# Sequence variants of an antibody Fv against a DUF2322 family protein

The target is a DUF2322 family protein from Gammaproteobacteria.

Target sequence: MAQNNFGAGFAQLSDCSHLSQLSLHNFTTNSTHIVPNTPGKQASCKIFYAISRNPEQHITALEARQGLILFGDYVTEERAHANTHPNIRVLLNIIKNNEVWTVTPS

Starting design, an antibody Fv given as VH (prefix H:) and VL (prefix L:), each numbered sequentially: VH: QVQLQESGPGLVAPSQSLSITCTVSGFSITSRSINWVRQPPGKGLEWLGMIFGRGSTGYNSALKSRLSISKDNSKSQVFLKMNSLHTDDTARYYCARDSNNVLSYWGQGTTLTVSS VL: DIVLTQSPASLSASVGETVTITCRASGNIYGFLAWYQQKQGKSPQLLVYYAFIRPDGVPSRFSGSGSGTQYSLKINSLQPEDFGSYYCQHYEELPRTFGGGTKLEIK

All structures and outcomes described here are computed; they reflect the predicted quality of the interface, and no experiment stands behind them.

1. The first variant carries the mutation Y to F at position L:30, in CDR-L1. In the starting design, which is the first current lead, Y30 makes a backbone H-bond to target R65 and its side chain lies against target K96. The mutation is predicted to be neutral, and the lead stays as it was. F30 keeps both contacts. Only the hydroxyl is removed, and it had no listed role at the interface, which probably explains the small effect.

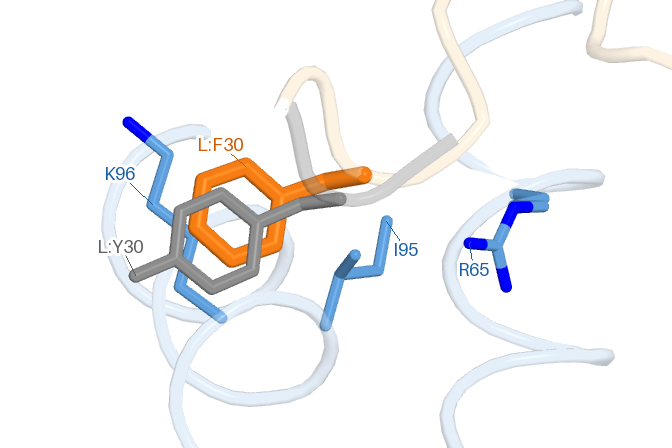
Close-up of Y to F at position L:30, with the old side chain in gray, the new one in orange and target residues R65, I95 and K96 in blue. Here and below, any dashes link polar atoms that lie close in one sampled model; the description keeps to bonds found in a majority of the models.

2. Two mutations in CDR-H2 are made together: F to Y at position H:52 and R to T at position H:54. In the current lead, F52 rests against target T76 and A80, while R54 forms a salt bridge with target E77. The variant is expected to be a much weaker binder and is not carried forward. Its predicted pose is too uncertain for new contacts to be read. T54 cannot replace the positive charge facing E77, which may contribute, but the pair does not show which mutation does the harm.

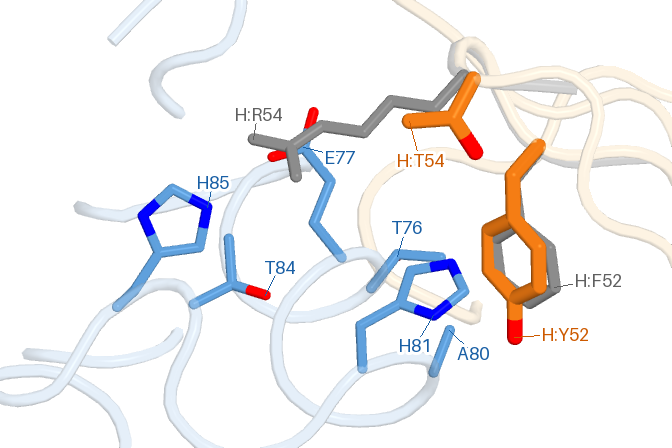
Close-up of F to Y at position H:52 and R to T at position H:54, with the variant laid onto the earlier design's pose near target T76, E77, A80, H81, T84 and H85.

3. The next mutation is N to E at position H:101, in CDR-H3. N101 touches target V75 and H-bonds to both the side chain and the backbone of target T76. By the score this variant is far superior, and it becomes the current lead. E101 gives up the T76 H-bonds but keeps V75 and gains a salt bridge with target R79. Elsewhere, H:N100 gains an H-bond to the backbone of target I69, while H:R32 loses its H-bond to target N5. The likely reason for the gain is charge: an acidic side chain now meets a basic one.

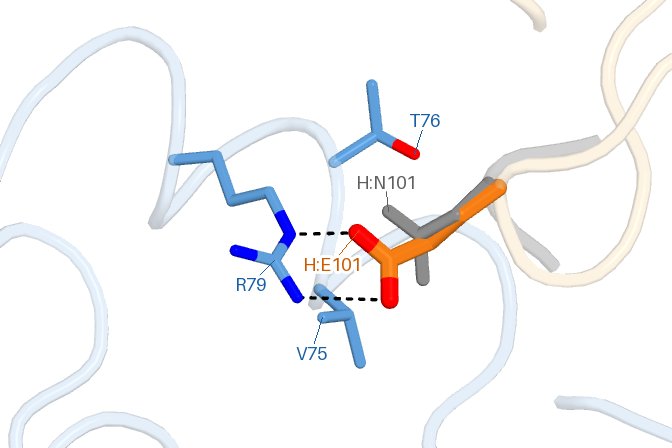
Close-up of N to E at position H:101, with target V75, T76 and R79.

4. Position L:30 is changed again, this time from Y to I. The tyrosine still makes its backbone H-bond to target R65 and lies against target K96. The variant is predicted to be a weaker binder, so the current lead is retained. I30 touches target I95 and K96, but the backbone H-bond to R65 is gone, and L:E92 loses its salt bridges with target R79 and K96. Since F is tolerated here and I is not, the aromatic ring seems to matter more than the hydroxyl.

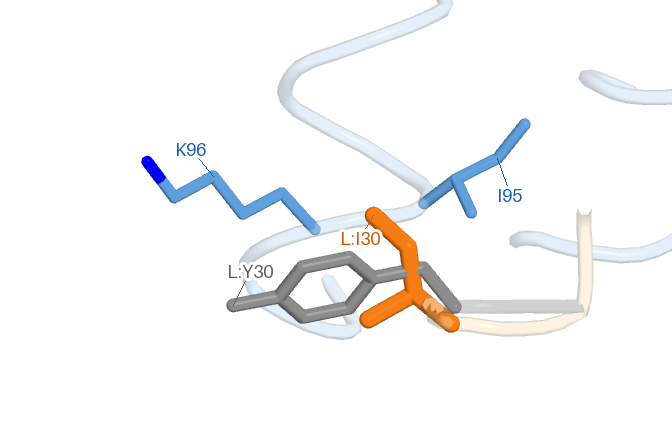
Close-up of Y to I at position L:30, with target I95 and K96.

5. Two light-chain mutations are combined: F to E at position L:32, in CDR-L1, and Y to V at position L:49, in the framework. F32 contacts target L68, R79, L92 and I95; Y49 makes only slight contact with target I69. The pair is predicted to be strongly deleterious and is dropped. E32 does form a salt bridge with R79, but its contacts with the three hydrophobic residues disappear, and V49 has no lasting contact. A charged side chain probably suits this largely greasy patch poorly, although the share due to Y49V is unknown.

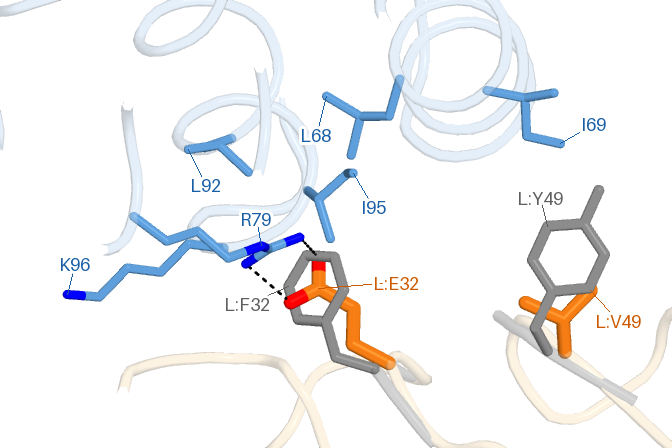
Close-up of F to E at position L:32 and Y to V at position L:49, with target L68, I69, R79, L92, I95 and K96.

6. This variant joins E to W at position H:101 with F to Q at position L:32. In the current lead, E101 holds its salt bridge with target R79 and touches V75, while F32 covers target L68, R79, L92 and I95. The double variant is far inferior by the score, and the lead is unchanged. The model settles on no reliable pose, so new contacts cannot be described. Tryptophan lacks the charge that pairs with R79, and glutamine is polar where phenylalanine was hydrophobic; either change could be responsible.

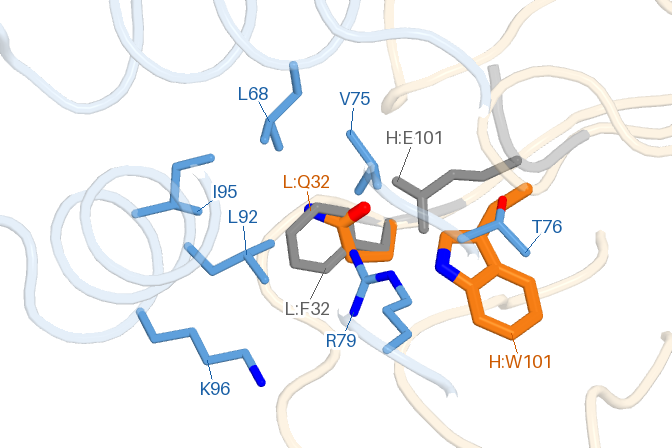
Close-up of E to W at position H:101 and F to Q at position L:32, with the variant laid onto the earlier design's pose near target L68, V75, T76, R79, L92, I95 and K96.

7. F to Q at position L:32 returns, now paired with Y to M at position L:50, in CDR-L2. F32 has the contacts just described, and Y50 lies against target R65, L68 and I69. A much weaker binder is expected, and the variant is set aside. Q32 H-bonds to target R79 but no longer touches L68, L92 or I95; M50 keeps R65 and I69 but loses L68. The reduced hydrophobic contact is a plausible cause, though the two mutations are not separated.

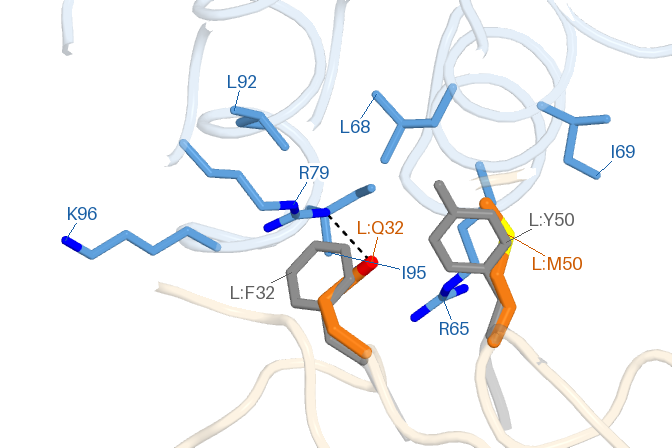
Close-up of F to Q at position L:32 and Y to M at position L:50, with target R65, L68, I69, R79, L92, I95 and K96.

8. The mutation M to P at position H:50, in CDR-H2, replaces a residue with no lasting contact with the target in the current lead. It is predicted to make no real difference, and the lead stands. P50 has no lasting contact either. Other contacts shift: L:Y91 gains a backbone H-bond to target R79, while H:N100 loses its H-bond to the backbone of I69. The direct contacts offer no reason to expect a strong effect.

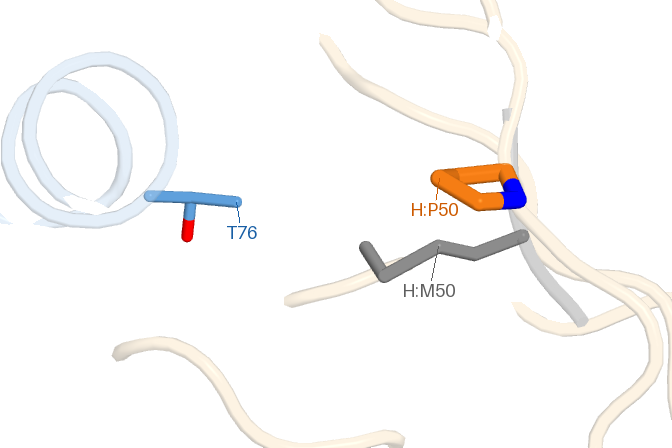
Close-up of M to P at position H:50, with target T76.

9. Position H:101 is now tested alone with E to I. E101 pairs with target R79 and touches V75. The variant is expected to be a far weaker binder and is not adopted. I101 still reaches V75 and R79, and adds T76, yet the salt bridge is lost; L:F32 also loses contact with target L68 and R79. With hydrophobic contact preserved at this position, the missing negative charge is the likeliest reason for the decline.

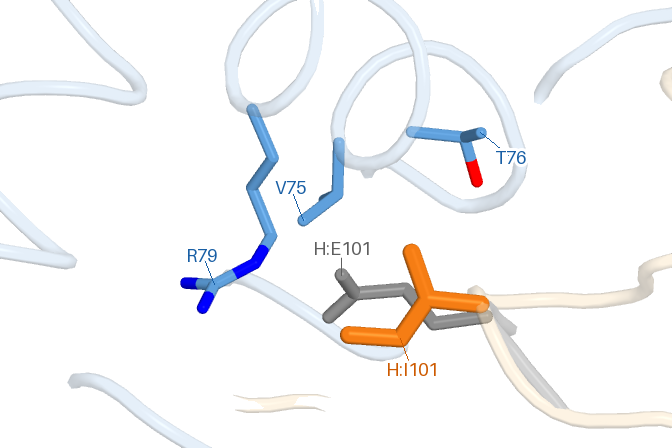
Close-up of E to I at position H:101, with target V75, T76 and R79.

10. Two heavy-chain mutations come together: S to D at position H:31, in CDR-H1, and F to L at position H:52, in CDR-H2. S31 only grazes target N5 and D73, whereas F52 rests against T76 and A80. The pair is predicted to be beneficial, and this variant becomes the current lead. D31 now lies against target N4, and L52 contacts T76 and E77 instead of T76 and A80. H:M50 also gains contact with T76. The added contact at N4 may help, but the gain cannot be assigned to either mutation.

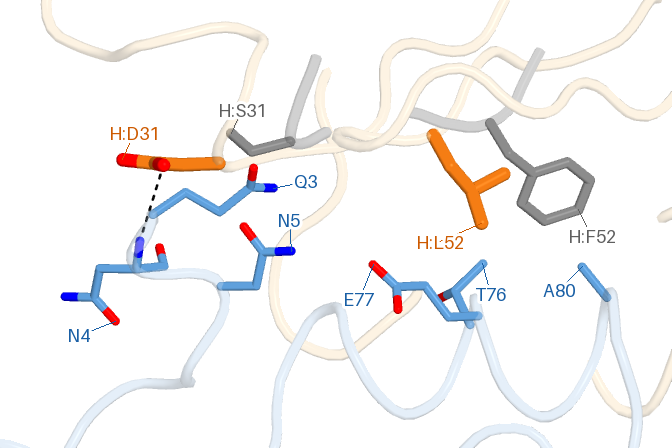
Close-up of S to D at position H:31 and F to L at position H:52, with target Q3, N4, N5, T76, E77 and A80.

11. The mutations S to I at position H:33, in CDR-H1, and G to R at position H:53, in CDR-H2, are made together. S33 H-bonds to target D73, and G53 has no lasting contact. By the score the variant is on a par with the current lead, which is kept. I33 touches D73 and T76, while R53 forms a salt bridge with target E77. However, H:R54 loses its own salt bridge with E77, and L52 loses its contacts. The new charge pair apparently replaces an old one rather than adding to it.

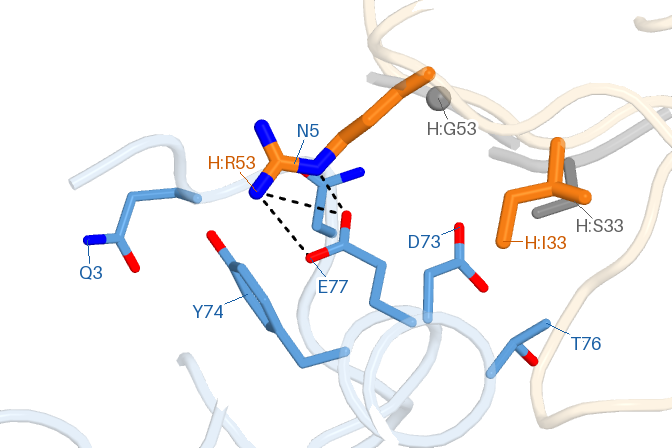
Close-up of S to I at position H:33 and G to R at position H:53, with target Q3, N5, D73, Y74, T76 and E77.

12. Here L to Q at position H:52 accompanies E to S at position H:101. L52 lies against target T76 and E77, and E101 holds the salt bridge with R79. The combination is predicted to be severely deleterious and goes no further. Q52 makes only slight contact with E77, A80 and H81. S101 retains an H-bond to R79 but neither the charge pair nor the contact with V75. Loss of that charge fits the earlier E to I result, although Q52 may add to the damage.

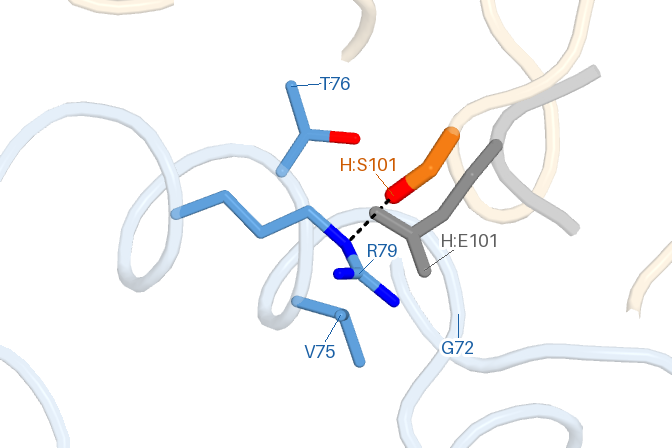
Close-up of E to S at position H:101, with target G72, V75, T76 and R79.

13. This variant combines D to E at position H:31 with D to L at position H:98, in CDR-H3. D31 rests against target N4; D98 sits close to target D73, a residue of like charge. The pair is expected to be neutral, and the current lead remains. E31 H-bonds to N4 and makes a backbone H-bond to N5, while L98 contacts T76. Removing the like charge might have been expected to help, but no net gain appears, and the contacts do not explain why.

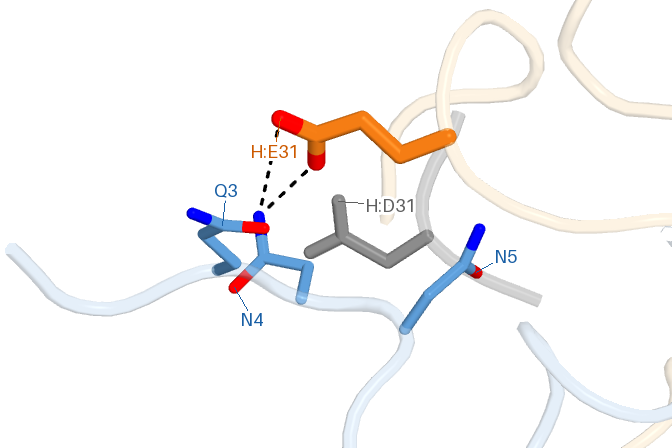
Close-up of D to E at position H:31, with target Q3, N4 and N5.

14. M to L at position H:50 alters a side chain that, in the current lead, touches target T76. The score places the two designs level, so the lead does not change. L50 makes only slight contact with T76. One hydrophobic side chain replaces another of similar size, which probably accounts for the small effect.

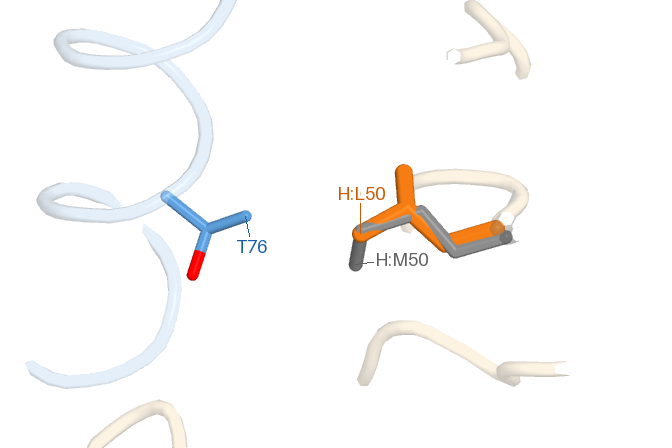
Close-up of M to L at position H:50, with target T76.

15. R to D at position H:32, in CDR-H1, is paired with E to D at position H:101. R32 H-bonds to the backbone of target N4, and E101 forms its salt bridge with R79. The variant is predicted to be a weaker binder and is rejected. D32 makes only slight contact with N5 and D73. D101 preserves the salt bridge and adds an H-bond to T76, but loses V75. Placing a negative charge at H:32, near acidic D73, may be unfavorable, though the shorter side chain at H:101 could also contribute.

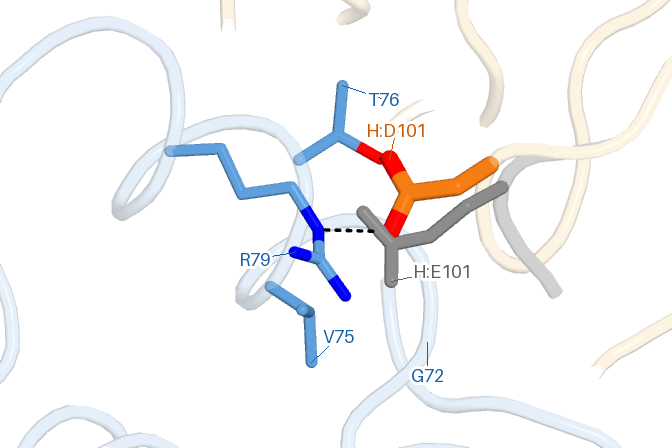
Close-up of E to D at position H:101, with target G72, V75, T76 and R79.

16. G to R at position H:53 is now made alone, again replacing a residue without lasting contact. It is predicted to be neutral, leaving the current lead in place. R53 forms a salt bridge with target E77, and once more H:R54 loses its own. This supports the view that the two arginines substitute for each other at a single acidic residue.

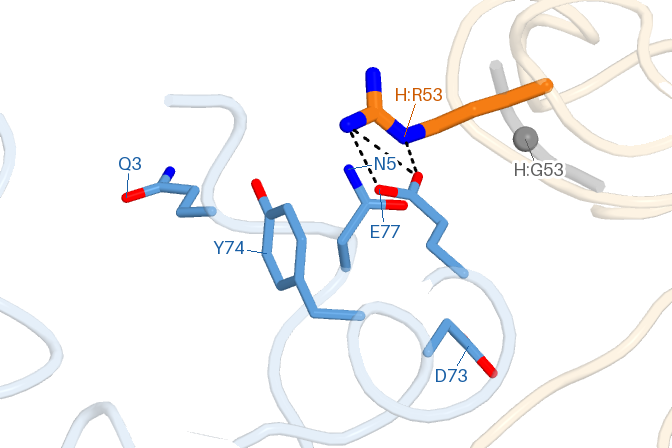
Close-up of G to R at position H:53, with target Q3, N5, D73, Y74 and E77.

17. The mutation S to F at position H:33 replaces the serine that H-bonds to target D73. The variant is expected to be a stronger binder and becomes the current lead. F33 touches N5, D73, T76 and E77. H:D31 gains an H-bond to N4, and H:E101 gains H-bonds to T76's backbone and, through its own backbone, to D73. The larger aromatic side chain probably helps by covering more of the target than serine did.

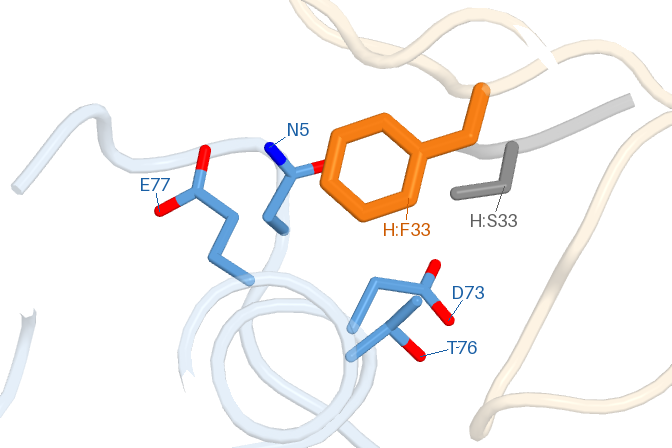
Close-up of S to F at position H:33, with target N5, D73, T76 and E77.

The last variant is the overall best and is predicted to be far superior to the starting design. It carries S31D, S33F, F52L and N101E, all in the heavy chain.

Final design, VH and VL: VH: QVQLQESGPGLVAPSQSLSITCTVSGFSITDRFINWVRQPPGKGLEWLGMILGRGSTGYNSALKSRLSISKDNSKSQVFLKMNSLHTDDTARYYCARDSNEVLSYWGQGTTLTVSS VL: DIVLTQSPASLSASVGETVTITCRASGNIYGFLAWYQQKQGKSPQLLVYYAFIRPDGVPSRFSGSGSGTQYSLKINSLQPEDFGSYYCQHYEELPRTFGGGTKLEIK

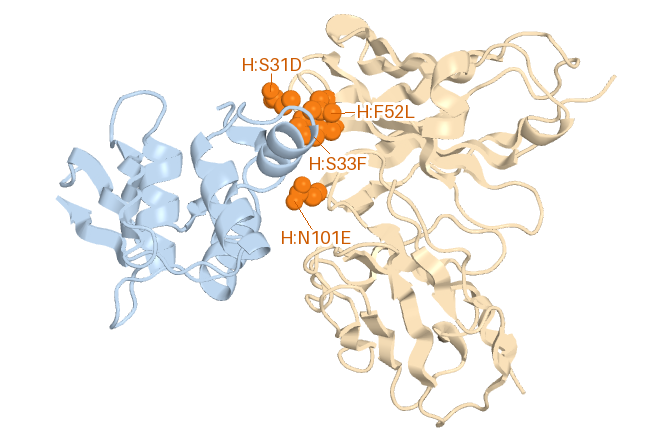
The whole final complex, with the target in pale blue, the binder in pale orange and the side chains that differ from the start as orange spheres.

What this target wants from a binder, as far as the predictions show, is charge matched to charge beside well-placed hydrophobic contact. The clearest position is H:101, where the predictions favor glutamate facing target R79: asparagine and isoleucine are each much worse in single comparisons, and tryptophan, serine and aspartate appear only in losing pairs. At L:32 they favor phenylalanine against L68, L92 and I95; glutamate and glutamine both fail there, though always alongside a second mutation. L:30 should stay aromatic, as Y and F are equivalent and I is worse. At H:33, phenylalanine is favored over serine, while isoleucine, tested only with G53R, brings no gain.

Near target E77, one arginine at H:53 or H:54 appears sufficient, and a second brings no predicted benefit. Aspartate at H:31 and leucine at H:52 are favored as a pair, without separate credit. H:50 tolerates M, P and L. The predictions advise against giving up the negative charge opposite R79 or putting polar or charged side chains at L:32. More tentatively, they caution against an acidic residue at H:32, close to target D73.